# Tuning a minibinder against a Serinibacter salmoneus helix-turn-helix protein

Our starting design is a 64-residue minibinder that lays its first two helices against a helix-turn-helix protein from Serinibacter salmoneus. All structures and outcomes here come from computation, and none from experiment.

Target sequence: MVAMATEMESAVAQPGALRIVREARARYVRRALDDLDFYRFVQSSTRSGQITQAEVARELRITQGGLSKGVNKTPAVVEGFSGASPYEIAQRYAAGDIDRTQLVEELTRWKYPPRPLTDGPYDDLLFLPEGSFEDVGQAFDEGLIDMETYDEIAEKHVVVTLGEDTASLSRNARSA

Starting binder: QFYSFILYYLESREARKEFFKEKGLSPEEQREFMRFLRRFFRRGGEAFPLSLEELYKRFLKEQQ

Backbone model:
């Protein structure tokens, strides 16, 4: 007890330290998003034909191979959304690019892939569902969204999923 | 099984908030416990239903 409380107090107990951690997180997330934005800009700009990736690399004094690799690894933003994945959308929120209302709306509307019945090991997928909604849990774990926001998204996700097949789960979730 | 965790999570929402207040958990401790819960139920979890107190004791054991 005392050792645990002391460790938590020394980590983020001070108001100034908490503020620094929040700002550091926002800056760290923004760095990651700036990378995505850069490669997407290069991809779209070179598609017009006005300049090649090789010419961009030369002007920036970076290697063409490195630039091309970054462009090829960068997923496209999904039409109608603020990112290429639920995790990126949460990053956009954490960095201040979208507000909470937009975050919740987009993550509720997102088409999470159906969970496949794998041909692989039985215990890895059938009992512990995994998918892009786990990315929302990851965003919560990393401090990109708070618990109230996670709770709201999770509740709406269950309602949308159950509205497609099962009213009984919705009734149980609301019985008080 | 996916619905088992979500149902547990949503149905225990108010109890969970009261539990966190009773234990005096910081936001970071709450995040770590929730991460443990998702991991625990992802692995199929032992028995259903376990109380929040029992799950918390397992969480503390894992933290050492």
């Amino acid at each position: 007890m005392v050792a645990m409380a002391t460790e938590m107090e020394s980590a983020v107990a001070q108001p100034g330290a908490l503020r620094i951690v929040r700002e550091a997180r926002a800056r760290y997330v923004r760095r990651a998003l700036d990378d995505l934005d850069f490669y997407r800009f290069v991809q779209s700009s070179t598609r017009s034909g006005q300049i090649t990736q090789a010419e961009v690399a030369r002007e920036l004094r970076i290697t063409q191979g490195g630039l091309s690799k970054g462009v090829n690894k960068t997923p496209a933003v999904v039409e109608g959304f603020s990112g290429a994945s639920p995790y990126e959308i949460a990053q956009r929120y954490a960095a201040g690019d979208i507000d909470r209302t937009q975050l919740v709306e987009e993550l509720t509307r997102w088409k999470y892939p159906p969970r496949p019945l794998t041909d692989g090991p039985y215990d890895d997928l059938l009992f512990l569902p995994e998918g892009s909604f786990e990315d929302v849990g990851q965003a919560f774990d990393e401090g990109l969204i708070d618990m109230e926001t996670y709770d709201e998204i999770a509740e709406k996700h269950v309602v949308v999923t159950l509205g497609e097949d099962t009213a009984s789960l919705s009734r149980n979730a609301r019985s008080a | 099984q996916f619905y088992s965790f979500i149902l547990y999570y949503l149905e225990s929402r108010e109890a969970r908030k009261e539990f966190f207040k009773e234990k005096g958990l910081s936001p970071e401790e709450q995040r770590e416990f929730m991460r443990f819960l998702r991991r625990f139920f992802r692995r199929g979890g032992e028995a259903f239903p376990l109380s929040l107190e029992e799950l918390y004791k397992r969480f503390l054991k894992e933290q050492q």

On binder helix 1, I6, L7, Y9 and L10 rest on the target around Y150, V158 and L169, while R13 and R16 pair with its acidic D151, and R13 also with E155. The binder's F20 touches target M147. On helix 2, R31 and M34 meet target F140, and R35, R38 and R42 face the acidic patch of E134 and D141.

Each mutant is made from the baseline, the best design so far, and compared with it. Mutations are always in the binder, and any residue numbered above 64 is the target's.

1. E11D/E29Q changes two binder glutamates: E11 grazes target A173, and E29 has no lasting contact. The variant is thought to leave the binder about as able to bind, so the baseline stays. Neither new residue holds the target, and the binder shifts, losing F20's contact with M147. These positions probably contribute little.

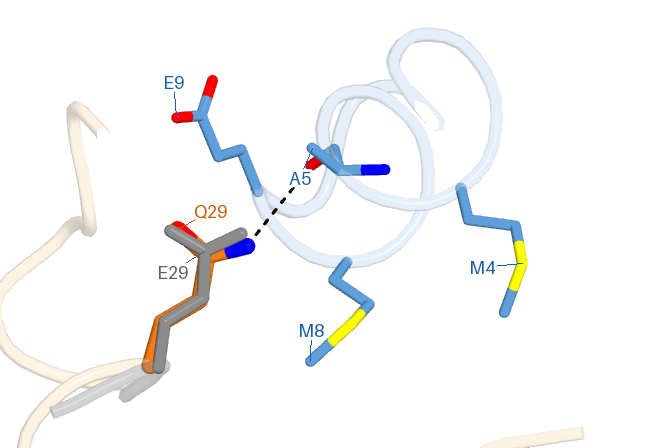
E29Q, with the old side chain in gray, the new one in orange, and target residues M4, A5, M8 and E9 in blue. Here and below, any dashes link polar atoms that lie close in one sampled model; only those that persist from model to model count as bonds in the text.

2. R38G removes a helix 2 arginine that forms salt bridges with target E134 and D141, and both packs against G137 and hydrogen-bonds to its backbone. Contact with the target should weaken sharply, and the mutant is dropped. No reliable binding arrangement emerges. Glycine offers neither charge nor reach, and it may also destabilize the helix.

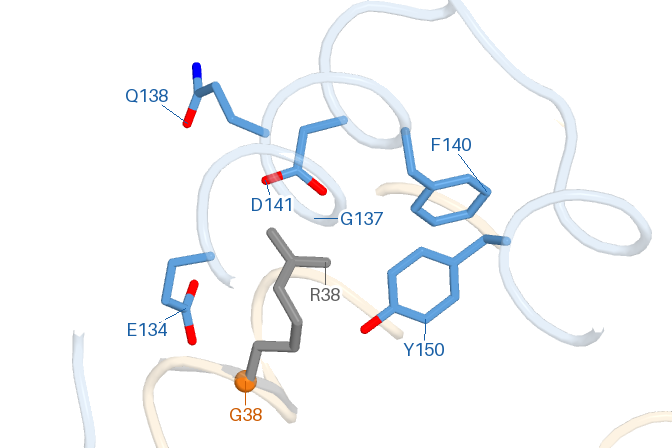
R38G laid onto the earlier design's pose, with target E134, G137, F140 and D141.

3. L7V/F20I shrinks two helix 1 residues that rest on target L169 and M147, respectively. The binder is predicted to grip about as tightly as the baseline, which stands. Both contacts vanish, while the binder's M34 reaches target Y150 in a shifted pose. Either the lost contacts matter little or the new one compensates.

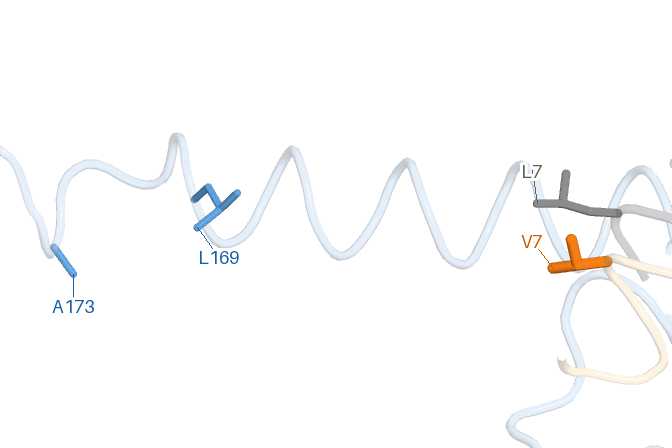
L7V, with target L169 and A173.

4. R31F/R42K replaces two helix 2 arginines. R31 lies on target F140 and hydrogen-bonds to the backbone of F140 and I145; R42 touches L128 and pairs with E134. The modelled complex seems more tightly bound and becomes the baseline. F31 lies against F140 and G143, and K42 keeps the salt bridge. As the binder shifts, R38 settles against F140 and D141, though F20 leaves M147. A ring may suit the surface at F140, but neither mutation can take sole credit.

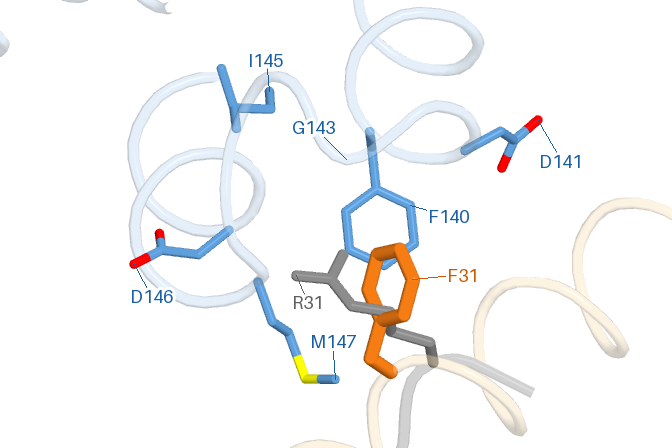
R31F, with target F140, G143, I145 and M147.

5. R38K/F59L alters the arginine bridging target E134 and D141, along with a helix 3 phenylalanine that has no regular target contact. In silico, the pair should lower affinity severely, so it is discarded. The binder cannot be placed with confidence. R38K is the likelier cause because it sits in the interface, although F59L could disturb the binder's fold.

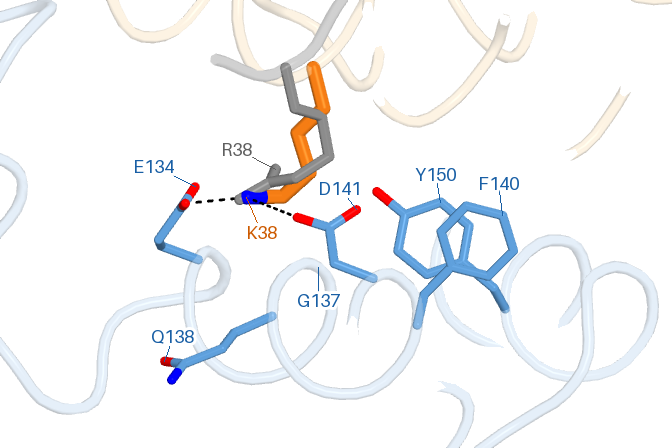
R38K, with target E134, G137, F140 and D141.

6. I6V/E29Q trims a helix 1 residue resting on target F133 and changes a glutamate that makes no stable contact. Our calculations indicate a roughly neutral effect on complex formation, leaving the baseline in place. V6 keeps F133 and adds A154 as the pose shifts, while Q29 stays unengaged. Either branched hydrophobic side chain appears to serve at position 6.

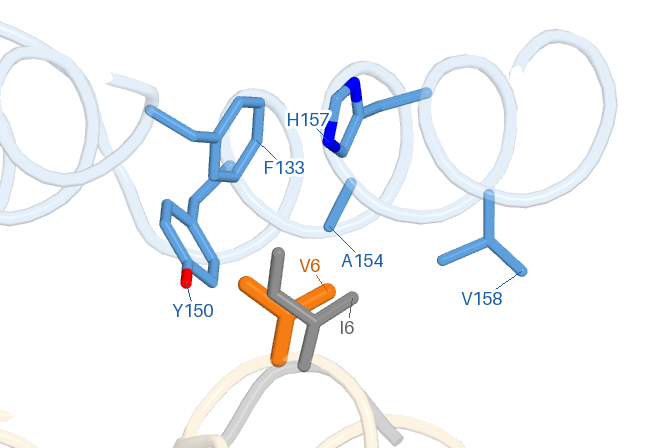
I6V, with target F133, A154 and V158.

7. Y3Q/Q30T changes a loop tyrosine that brushes target R115 and P121, and a helix 2 glutamine that brushes M147. This variant is thought to leave the binder far less able to bind, and it is set aside. It yields no dependable pose. Such faint contacts do not explain so large a loss, and either mutation could be responsible.

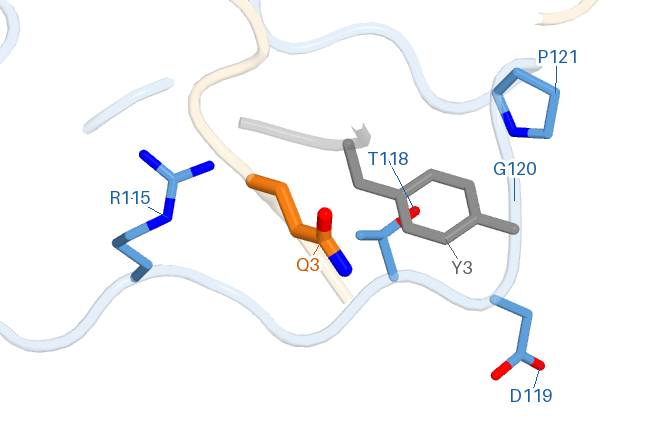
Y3Q laid onto the earlier design's pose, with target R115, G120 and P121.

8. F31Y/L60Y adds a hydroxyl to the ring lying on target F140 and G143, and replaces a helix 3 leucine with no sustained target contact. Predicted binding should persist about unchanged, so the baseline holds. Y31 stays on F140 and hydrogen-bonds to the backbone of F140, D141 and G143; Y60 does not engage. The new bonds may only repay the cost of displacing water.

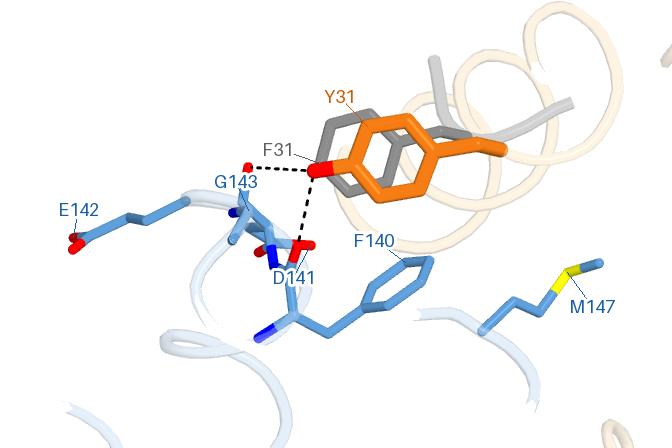
F31Y, with target F140, D141 and G143.

9. F31H puts a smaller, polar ring in place of the phenylalanine on target F140 and G143. The binder is expected to grip more tightly, making this the new baseline. H31 rests on F140 and hydrogen-bonds to its backbone. In the shifted pose, binder F20 regains target M147, and binder E28 pairs with target R22. Arginine and tyrosine also bonded to this backbone, so the gain may owe more to histidine's compact shape and the seating it allows.

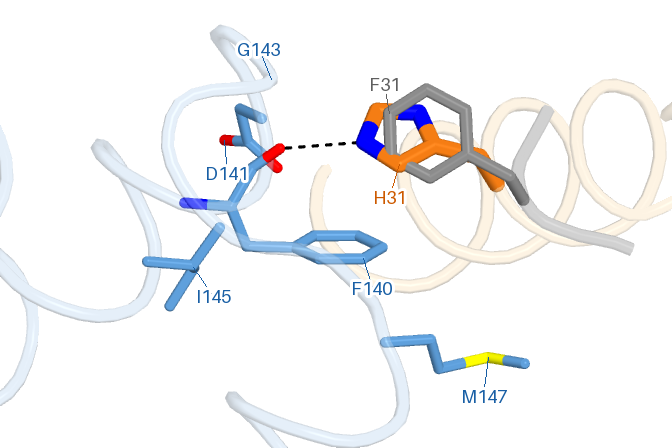
F31H, with target F140, G143 and M147.

10. Y3F removes the hydroxyl from a loop tyrosine that now has no consistent target contact. The modelled complex seems about as tightly bound, and the mutation is not kept. F3 settles on target P121, while binder I6 trades target V158 for D124. These changes may cancel out.

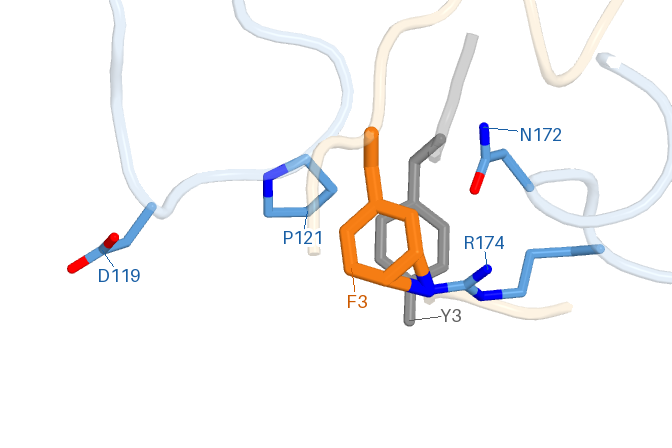
Y3F, with target D119 and P121.

11. M34E/G45E introduces two glutamates, replacing a methionine nestled against target F140 and M147 and a loop glycine with no lasting contact. In silico, this should lower affinity, so the baseline remains. E34 touches the same residues, and E45 stays unengaged. A charge probably sits poorly on this greasy patch of an otherwise acidic surface, though losing the flexible glycine could also hurt.

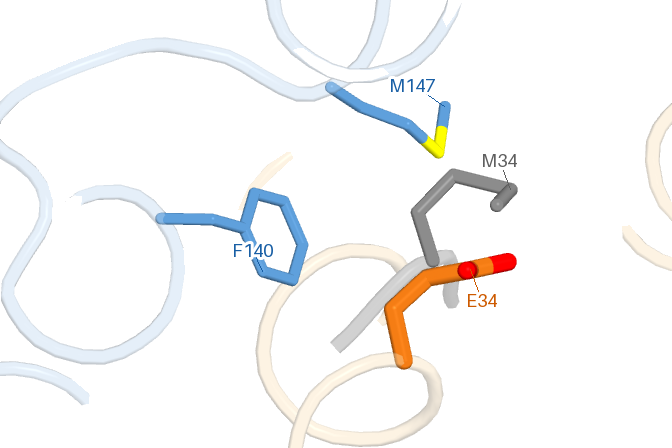
M34E, with target F140 and M147.

12. R38K, this time alone, replaces the arginine that pairs with target E134 and D141 and lies against G137 and F140. Our calculations indicate that it strongly disfavors complex formation, and it is rejected. No trustworthy pose is found. Lysine keeps the positive charge yet fares like glycine, which suggests that arginine's broad guanidinium group is needed to span both acids.

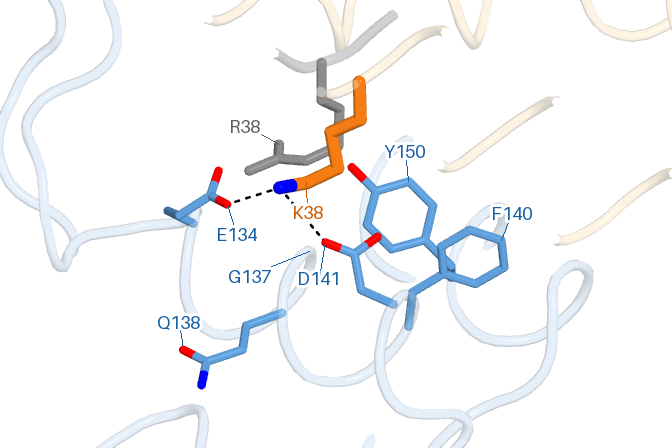
R38K, with target E134, G137, F140 and D141.

13. K42Q neutralizes the binder lysine paired with target E134. The variant is thought to leave the binder less able to bind, so K42 stays. Q42 manages a hydrogen bond to E134, but the pose shifts and binder E28 loses target R22. Both arginine and lysine form a salt bridge here, so positive charge is probably what counts.

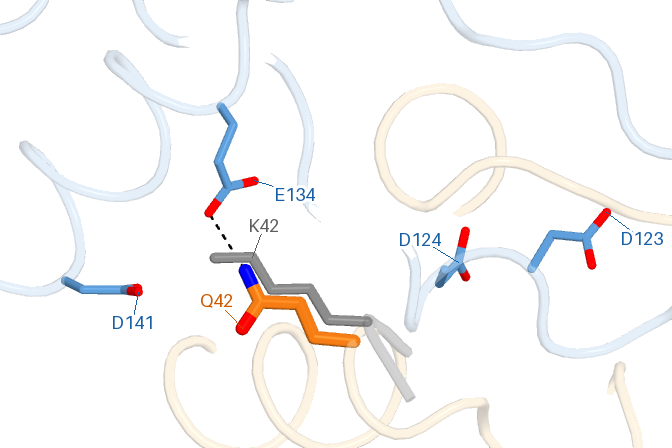
K42Q, with target D124, E134 and D141.

14. E28H/G44Y replaces a helix 2 glutamate that touches target L18 and pairs with target R22, plus a loop glycine with no regular contact. Modelled binding should weaken greatly, and the baseline is unchanged. Neither new residue engages the target. The binder moves, pulling I6 off F133 and V158, and Y9 off Y150, despite new contacts from its E11 and R16. The lost salt bridge or a strained loop could be behind this.

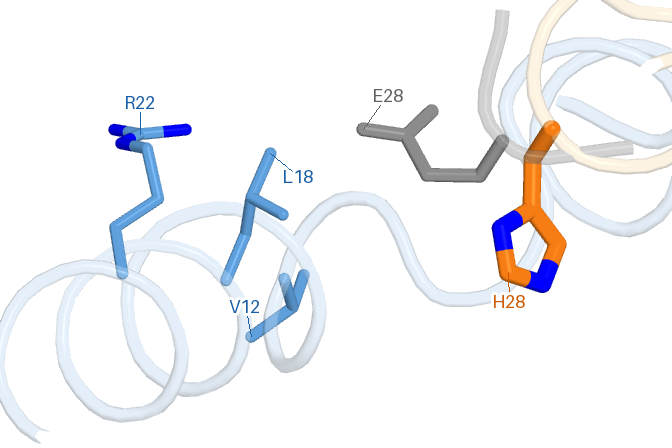
E28H, with target V12, L18 and R22.

15. L10S/R43K changes a helix 1 leucine packed against target A154, E155 and V158, and an arginine with no stable contact. The binder is predicted to grip more loosely than the baseline, which is retained. S10 only skims E155 and V158, and K43 stays unengaged. In the shifted pose, binder Y9 loses D151 while R16 gains it. Serine is probably too small and polar for this spot.

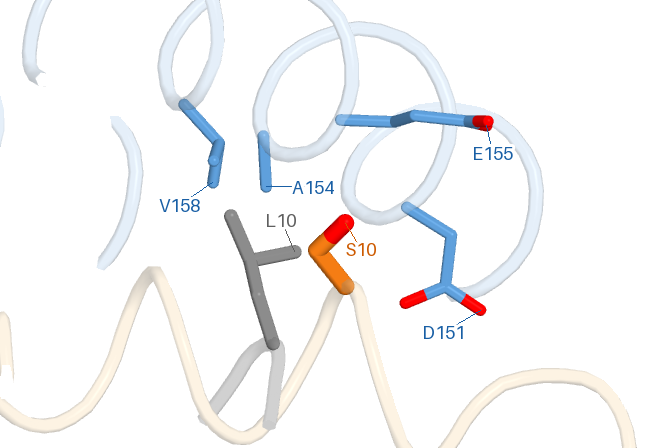
L10S, with target A154, E155 and V158.

16. F2E/Y9F changes a loop phenylalanine with no sustained contact, and the tyrosine that lies on target Y150 and D151 and hydrogen-bonds to D151. The modelled complex seems far more loosely bound, so neither mutation is kept. Neither new residue holds the target, and binder I6 and L10 lose hydrophobic contacts, although R16 and K42 gain salt bridges. The tyrosine hydroxyl may keep helix 1 in register, but F2E could share the blame.

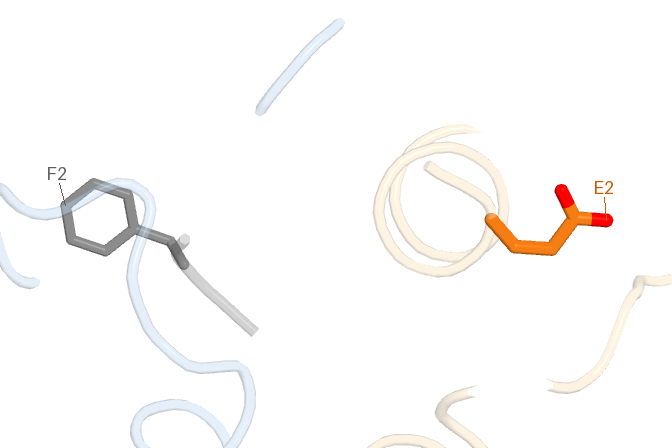
F2E, with the old binder laid onto the new pose and no target residue near enough to draw.

17. L10V/M34V puts valines in place of the leucine on target A154, E155 and V158 and the methionine on F140 and M147. In silico, the pair should raise affinity greatly, and it becomes the baseline. Both valines keep their predecessors' partners. The binder shifts so that R16 pairs with D151 and R35 rests on F140, while I6 leaves V158. Compact hydrophobic side chains may let the helices sit more snugly, though the two effects cannot be separated.

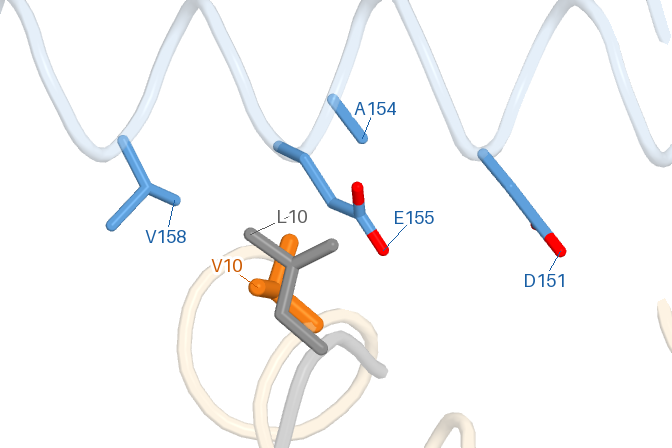
L10V, with target A154, E155 and V158.

The best design is mutant 17, which carries L10V/R31H/M34V/R42K relative to the start. It is predicted to bind far better than the starting design, with a confidently modelled interface.

Final binder: QFYSFILYYVESREARKEFFKEKGLSPEEQHEFVRFLRRFFKRGGEAFPLSLEELYKRFLKEQQ

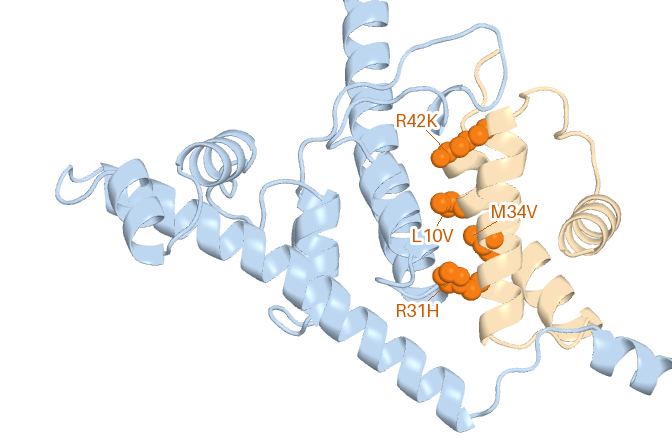
The final complex, with the target in pale blue, the binder in pale orange, and side chains that differ from the start as orange spheres.

So what does this target want? The predictions favor compact hydrophobic contacts flanked by positive charges. On binder helix 2, the clearest preference is for arginine at 38, spanning target E134 and D141, backed by a positive residue at 42. Target F140 is best met by histidine at 31 and a nonpolar residue at 34.

On helix 1, the predictions favor a branched hydrophobic residue at 6 against target F133, tyrosine at 9 against Y150 and D151, and valine at 10, which was tried together with valine at 34. The binder's R13 and R16 supply salt bridges to this acidic stretch, though neither was varied.

The models argue against lysine or glycine at 38 and glutamine at 42. On the weaker evidence of paired mutations, they also discourage serine at 10, glutamate at 34, removing the Y9 hydroxyl, and the combinations Y3Q/Q30T and E28H/G44Y.